Designing a minibinder against a Colletotrichum xylosidase arabinofuranosidase

Target sequence: MRLTASRANLTTDLNFNTSTEGVTALFRRQEHTYFNFSVDLQLGFGKSSGDEMGISHFGTPDQHADLGIVHLEDVYESAGKLKPYLRVRARSVNVFTAPEPTTTPVPEGWLGDPIRLRISPRNESHYEFFASSVGQNGKEEAIGLYSTALLSGDGAGTGGVLGIYATTNGGIYPFDGYVSRWRYQPVAQQVGYNSTIFVPT

Starting binder, 83 residues: SRELDLTTTPDVDEDGNPITVVRLSVDGEEVLTFRVSPDGKVTTTATLELEDPPEYETIEFLDPPPGGSSRLLETTLPKELLD

Predicted starting complex, target first:
Amino acid sequence: MRLTASRANLTTDLNFNTSTEGVTALFRRQEHTYFNFSVDLQLGFGKSSGDEMGISHFGTPDQHADLGIVHLEDVYESAGKLKPYLRVRARSVNVFTAPEPTTTPVPEGWLGDPIRLRISPRNESHYEFFASSVGQNGKEEAIGLYSTALLSGDGAGTGGVLGIYATTNGGIYPFDGYVSRWRYQPVAQQVGYNSTIFVPT
Amino acid sequence: SRELDLTTTPDVDEDGNPITVVRLSVDGEEVLTFRVSPDGKVTTTATLELEDPPEYETIEFLDPPPGGSSRLLETTLPKELLD
């Protein structure tokens, strides 16, 4: 699947009028209490600083958590070289439900392979972001942890959506990025206090 | 393998009013288009004719929020297009 990046992003933190521009994004409903959602991203899409693709757990424009691969200039290298970074960003009506914002380099050993980005519940109260290199036998790194309450309460109605996005974060030159292996695997549904129905595999 | 393409672009309607266009294409042919006006009116054009796919996924599009509306536009796609 090919996404042509929009200038607008999911975070709405840009200095230009994004109210007339849409975000290139594709979602599905979260239908289960416990699930796996993942996609594989092909690297090499970044042409300008701020070029990003990622996964989002999205409720409203003010309530979402995102794991992206963003291309940024390394401030320690004088060549102005773009490098891919794993970045966690979020919007939350309650700051205590948001993940810690992080920006870390994609490991150099991962640069030759697709990157798998995954969301799964850790438990009944938290979701977790994971990243891995598809070519490295699936060893995953836990990247971020966010409360299930981020997607509920006063700012959100019911459950979130899970999906992908592509954005230049305000850059005027679009890029194309490639996504494969979109997977939603139901695991279990919590139907009451201490009552959980497992989905057959 | 068939190629699914997704774009979201600014455009203008026939009266010169700004709109957002969400386009979904398969093998370079446009199969679904949403034209979203600033007042929240949506015009949908669908030409997706896939005969008897074994499995579907319900896909939702984030409505561009002129005025801060978060609405979901939804369709069904063969799962093979997401692989």

The site is a largely β-stranded surface of the target. The binder's first strand pairs with target Arg2 and Thr4, its fifth strand pairs with target Phe27, and its tail lies along target Arg181 to Arg183. All structures and binding effects here are model predictions, and experiments might show otherwise. Each design is compared with the parent, the best design so far, and residues belong to the binder unless marked as the target's.

1. Problem: Would isoleucine in place of Thr20 and aspartate in place of Ser69 strengthen the binder's grip? Solution: No, predicted binding stays roughly where it was, so the parent stays. Thr20, on the second strand, only grazes the target loop from Thr20 to Gly22, and isoleucine rests against it more fully, to no evident benefit. Loop position 69 makes no lasting contact either way.

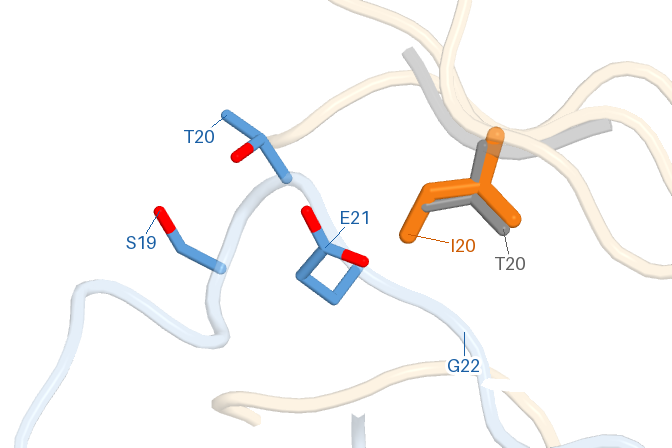
Isoleucine in place of Thr20 near target Ser19 to Gly22, with the old side chain gray, the new one orange and target residues blue. Only one of the repeated predictions is pictured each time, with dashes for its possible hydrogen bonds; the description keeps to bonds found in a majority of the models.

2. Problem: With valine in place of Thr8, on the first strand, is the binder stronger or weaker than the parent? Solution: Stronger, by prediction, and this becomes the parent. Valine keeps threonine's contacts with target Gly22, Val23 and Thr24 but gives up its hydrogen bond to the last of these. Phe61 also leaves target Leu26. Valine has nearly threonine's shape, so this spot apparently values a nonpolar surface above a hydroxyl.

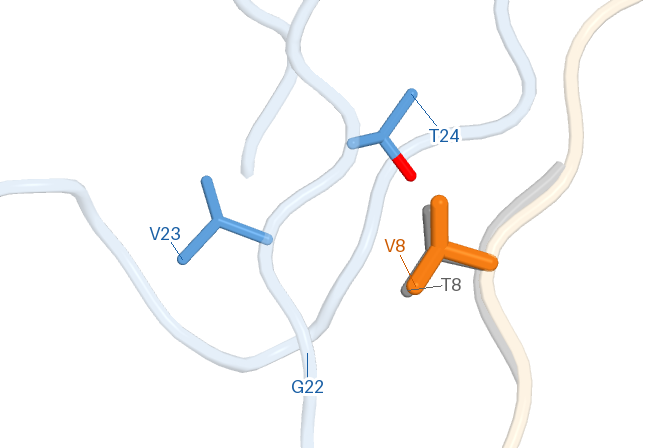
Valine in place of Thr8, beside target Gly22, Val23 and Thr24.

3. Problem: If built, would a design with glutamine in place of both Leu62 and Leu82 beat the parent? Solution: Probably not; it is predicted to fall far short, and is dropped. In the parent, Leu62 on the fifth strand meets target Phe27 and Phe58, while Leu82 in the tail lies against target Trp182. The variant cannot be placed reliably. Polar amides may suit these aromatic neighbors poorly, though either substitution could be responsible.

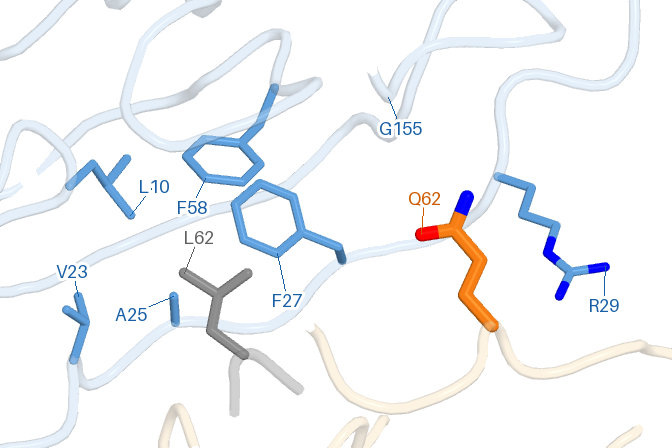
Glutamine in place of Leu62, laid onto the parent's pose near target Phe27 and Phe58.

4. Problem: Would phenylalanine in place of Leu6 and leucine in place of Ile59 tighten the grip? Solution: No, modelled binding is about level, and neither is kept. Phe6 preserves the backbone pairing and adds target Ala25 to its neighbors, target Thr24 and Leu26. Leu59 still meets target Leu26 and reaches target Trp182, while Glu57 loses its close fit there. These nonpolar exchanges seem only to redistribute contact.

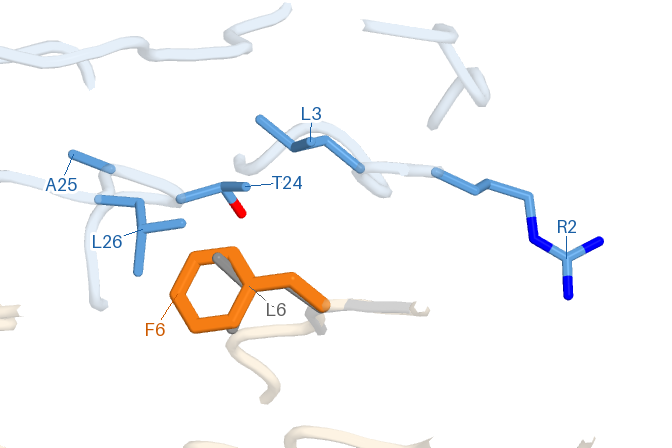
Phenylalanine in place of Leu6, near target Thr24, Ala25 and Leu26.

5. Problem: Does alanine in place of both Glu60 and Leu72 make a stronger or weaker binder? Solution: Neither; it is predicted to be on par, and the parent stands. Position 60 loses its salt bridge to target Arg29 but keeps its backbone hydrogen bond with target Phe27. Position 72, on the sixth strand, lets go of target Val161. Neither original side chain appears essential.

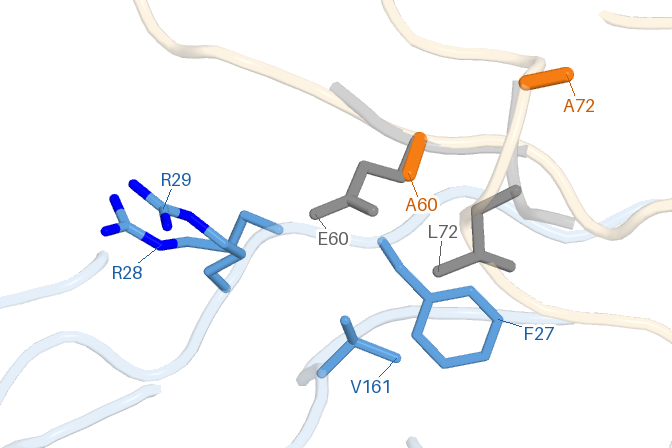
Alanine in place of Glu60 and Leu72, near target Phe27, Arg29 and Val161.

6. Problem: Would a design with lysine in place of Glu3, tryptophan in place of Leu6 and glutamate in place of Leu82 outdo the parent? Solution: Probably not; predicted binding is far weaker, so it is discarded. No dependable pose emerges. Lysine cannot accept Glu3's hydrogen bonds from the backbone of target Met1 and Arg2, tryptophan may crowd target Thr24 and Leu26, and glutamate replaces a nonpolar partner of target Trp182. Any of these could matter.

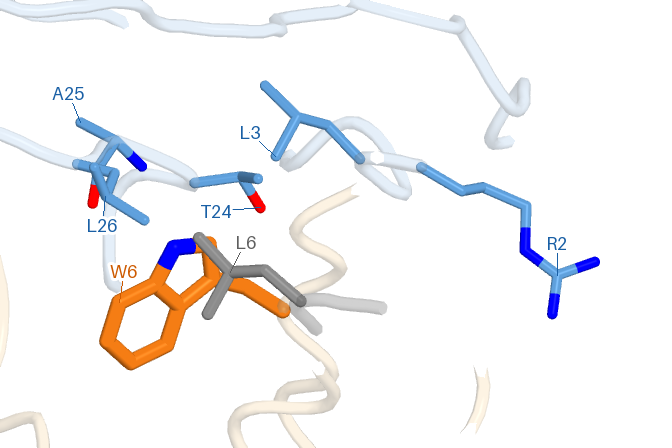
Tryptophan in place of Leu6, laid onto the parent's pose near target Thr24 and Leu26.

7. Problem: Would isoleucine in place of Pro64 and glutamate in place of Pro66, both in one loop, strengthen the grip? Solution: Yes, in the model it does, and both pass into the new parent. Pro64 only skims target Glu21 and Gly22, whereas Ile64 settles against target Pro61, as does Ser70. Glu66 brushes target Asn17, where proline had no stable contact. Leu6 and Leu62 lose target Leu26 and Phe27, respectively. The loop may seat better with fewer prolines, but this design cannot divide the credit.

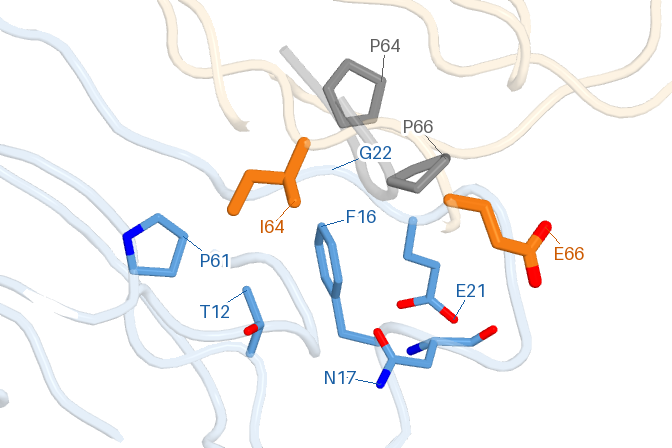
Isoleucine in place of Pro64 and glutamate in place of Pro66, near target Asn17, Gly22 and Pro61.

8. Problem: Is the binder stronger or weaker with valine in place of Leu4? Solution: Neither, by prediction, so leucine stays. Both residues touch target Met1 and pair through the backbone with target Arg2. A slightly smaller aliphatic side chain seems sufficient at this end of the first strand.

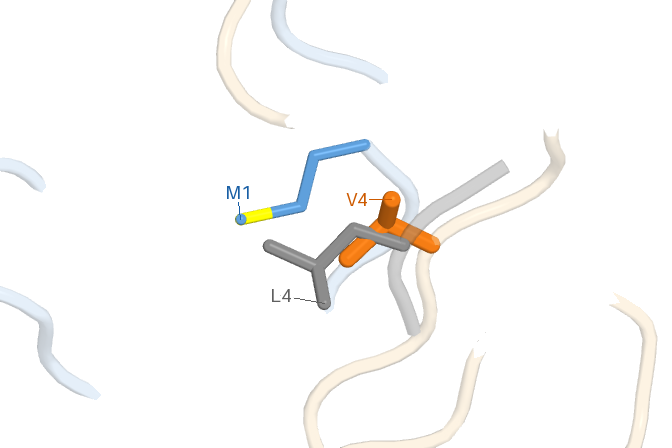
Valine in place of Leu4, beside target Met1.

9. Problem: Assuming it were built, would a design with tyrosine in place of Val8 and serine in place of Leu82 beat the parent? Solution: Probably not; it is expected to fall far short, and is set aside. Its position on the target is uncertain. Tyrosine may be too large beside target Gly22 to Thr24, and serine offers target Trp182 little nonpolar surface, but the two effects cannot be separated.

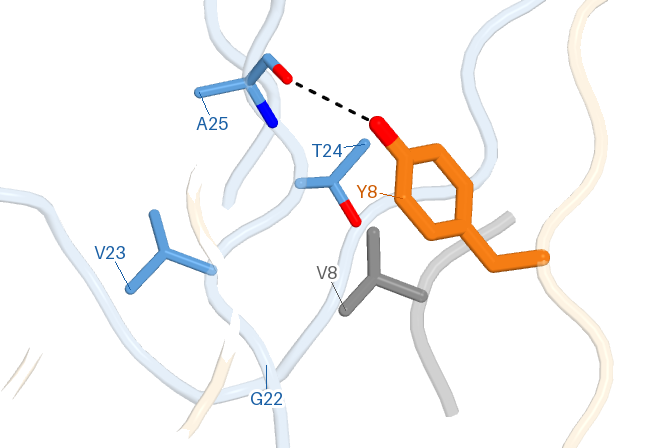
Tyrosine in place of Val8, near target Gly22 to Ala25.

10. Problem: Would alanine in place of Leu6 and phenylalanine in place of Leu82 improve the hold? Solution: No, computed binding hardly moves, and the parent remains. Ala6 keeps the backbone bonds to target Arg2 and Thr4, touching target Leu26 instead of Thr24. Phe82 stays against target Trp182, adding contact with target Met1 and a backbone bond to target Arg181. Both positions seem to tolerate a change in size, unless a gain masks a loss.

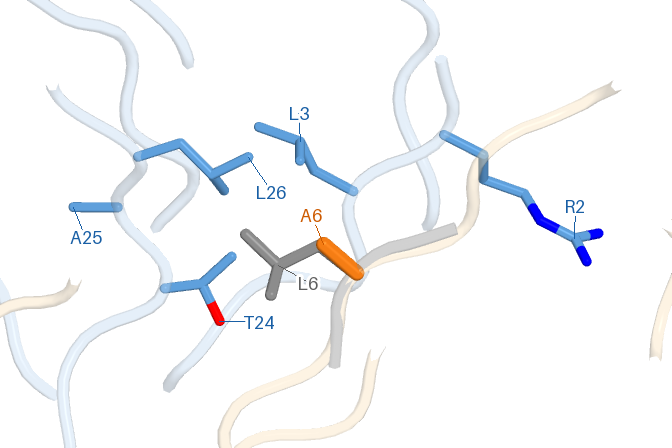
Alanine in place of Leu6, near target Thr24 and Leu26.

11. Problem: Does asparagine in place of Asp11 give a stronger or weaker binder? Solution: Neither; the prediction is about even, and aspartate stays. This first-strand position has no lasting target contact with either residue, which probably explains why its charge matters little.

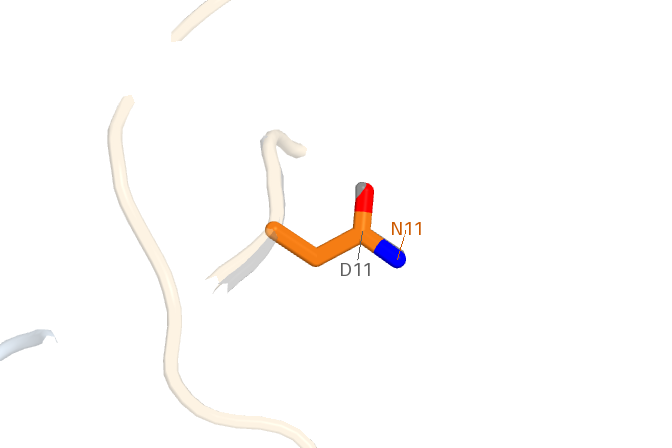
Asparagine in place of Asp11, with no target residue close enough to draw.

12. Problem: If made, would a binder with lysine in place of Val8 surpass the parent? Solution: Probably not; predicted binding drops sharply, so valine stays. Lysine still touches target Gly22 and Val23 and hydrogen bonds to the latter's backbone, but loses target Thr24. Leu6 and Thr7 also slip from target Thr24 and Thr4, respectively. A long, charged side chain appears to unsettle the neighboring strand contacts.

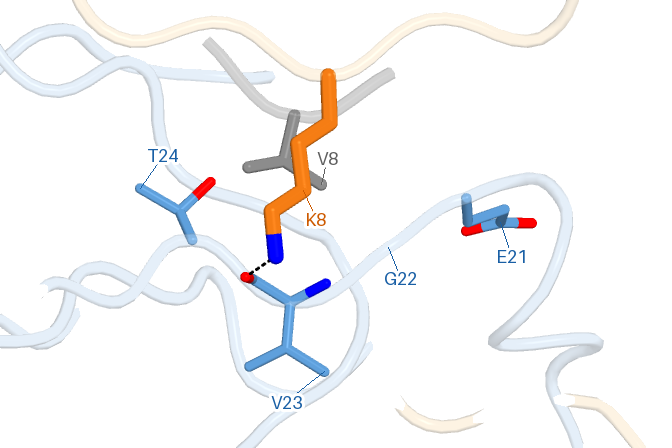
Lysine in place of Val8, near target Glu21 to Thr24.

13. Problem: Would phenylalanine in place of Leu4 strengthen the grip? Solution: No, it greatly weakens the modelled grip, and is not kept. Contact with target Met1 and backbone pairing with target Arg2 both persist, so the contacts do not explain the loss. Since valine is tolerated, the ring's bulk is a possible cause.

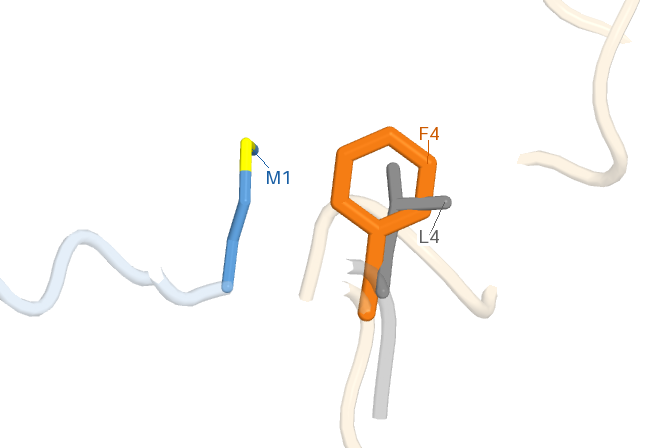
Phenylalanine in place of Leu4, beside target Met1.

14. Problem: Is the binder stronger or weaker with proline back in place of Ile64? Solution: Weaker, by prediction, so isoleucine stays. Proline touches target Gly22 instead of target Pro61, and Leu62 shifts from target Val23 to Phe27. Because Glu66 is unchanged, this comparison shows that isoleucine itself contributes, perhaps through its reach or its freer backbone.

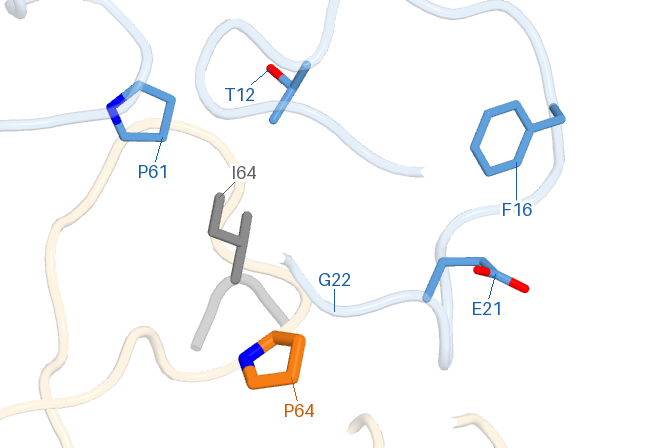
Proline in place of Ile64, near target Gly22 and Pro61.

15. Problem: Would isoleucine in place of Thr20, on its own, beat the present parent? Solution: Probably not; they are predicted to be even, and threonine stays. Isoleucine trades a hydrogen bond to the backbone of target Thr20 for contact along target Ser19 to Gly22, while Thr7 loses target Thr4. The gains and losses may simply cancel.

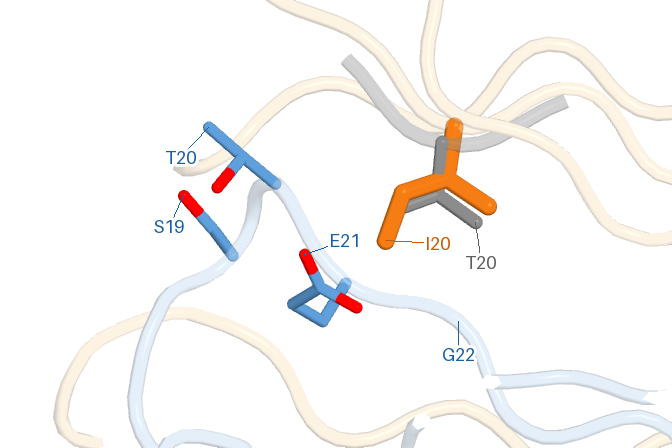
Isoleucine in place of Thr20, beside target Ser19 to Gly22.

16. Problem: Would leucine in place of Glu60, proline in place of Ser70 and phenylalanine in place of Leu72 strengthen the grip? Solution: Yes, predicted binding improves, and all three are kept. Leu60 gives up the salt bridge to target Arg29 but lies along target Phe27, Arg28 and Arg29, its backbone bond intact. Pro70, like serine, touches target Pro61. Phe72 extends beyond target Val161 to Phe27 and Phe58. Fuller coverage of this aromatic patch plausibly helps, though no single substitution can be credited.

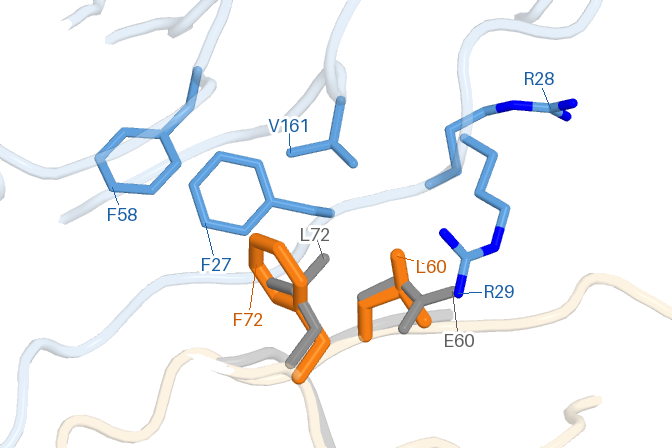
Leucine in place of Glu60 and phenylalanine in place of Leu72, near target Phe27, Arg29, Phe58 and Val161.

This design is the best overall, predicted to bind far better than the starting one. It carries Val8, Leu60, Ile64, Glu66, Pro70 and Phe72. In its modelled complex, Ile64 now rests against target Thr18, and Glu74 forms a salt bridge with target Arg29.

Final sequence: SRELDLTVTPDVDEDGNPITVVRLSVDGEEVLTFRVSPDGKVTTTATLELEDPPEYETILFLDIPEGGSPRFLETTLPKELLD

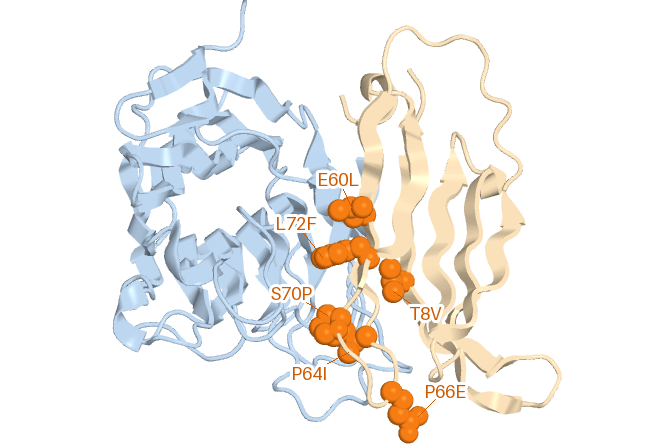
The final complex, with the target pale blue, the binder pale orange and side chains that differ from the start as orange spheres.

What does this target want? The predictions favor backbone pairing through positions 4, 6, 60, 82 and 83, supported by well-sized nonpolar side chains. They favor leucine or valine at 4, valine at 8 and isoleucine over proline at 64, while position 6 accepts alanine, leucine or phenylalanine in the combinations tried. Leu60, Pro70 and Phe72 are favored as a group, joining Leu62 around target Phe27, Phe58 and Pro61. Asp5, Glu57 and Asp83 pair with target Arg2, Arg28 and Arg183, respectively, though their importance is untested.

The predictions argue most clearly against phenylalanine at 4 and lysine at 8. They also favor leucine or phenylalanine at 82, beside target Trp182. Polar residues there, lysine at 3, tryptophan at 6, tyrosine at 8 and glutamine at 62 all warrant caution, although each appears only alongside other substitutions.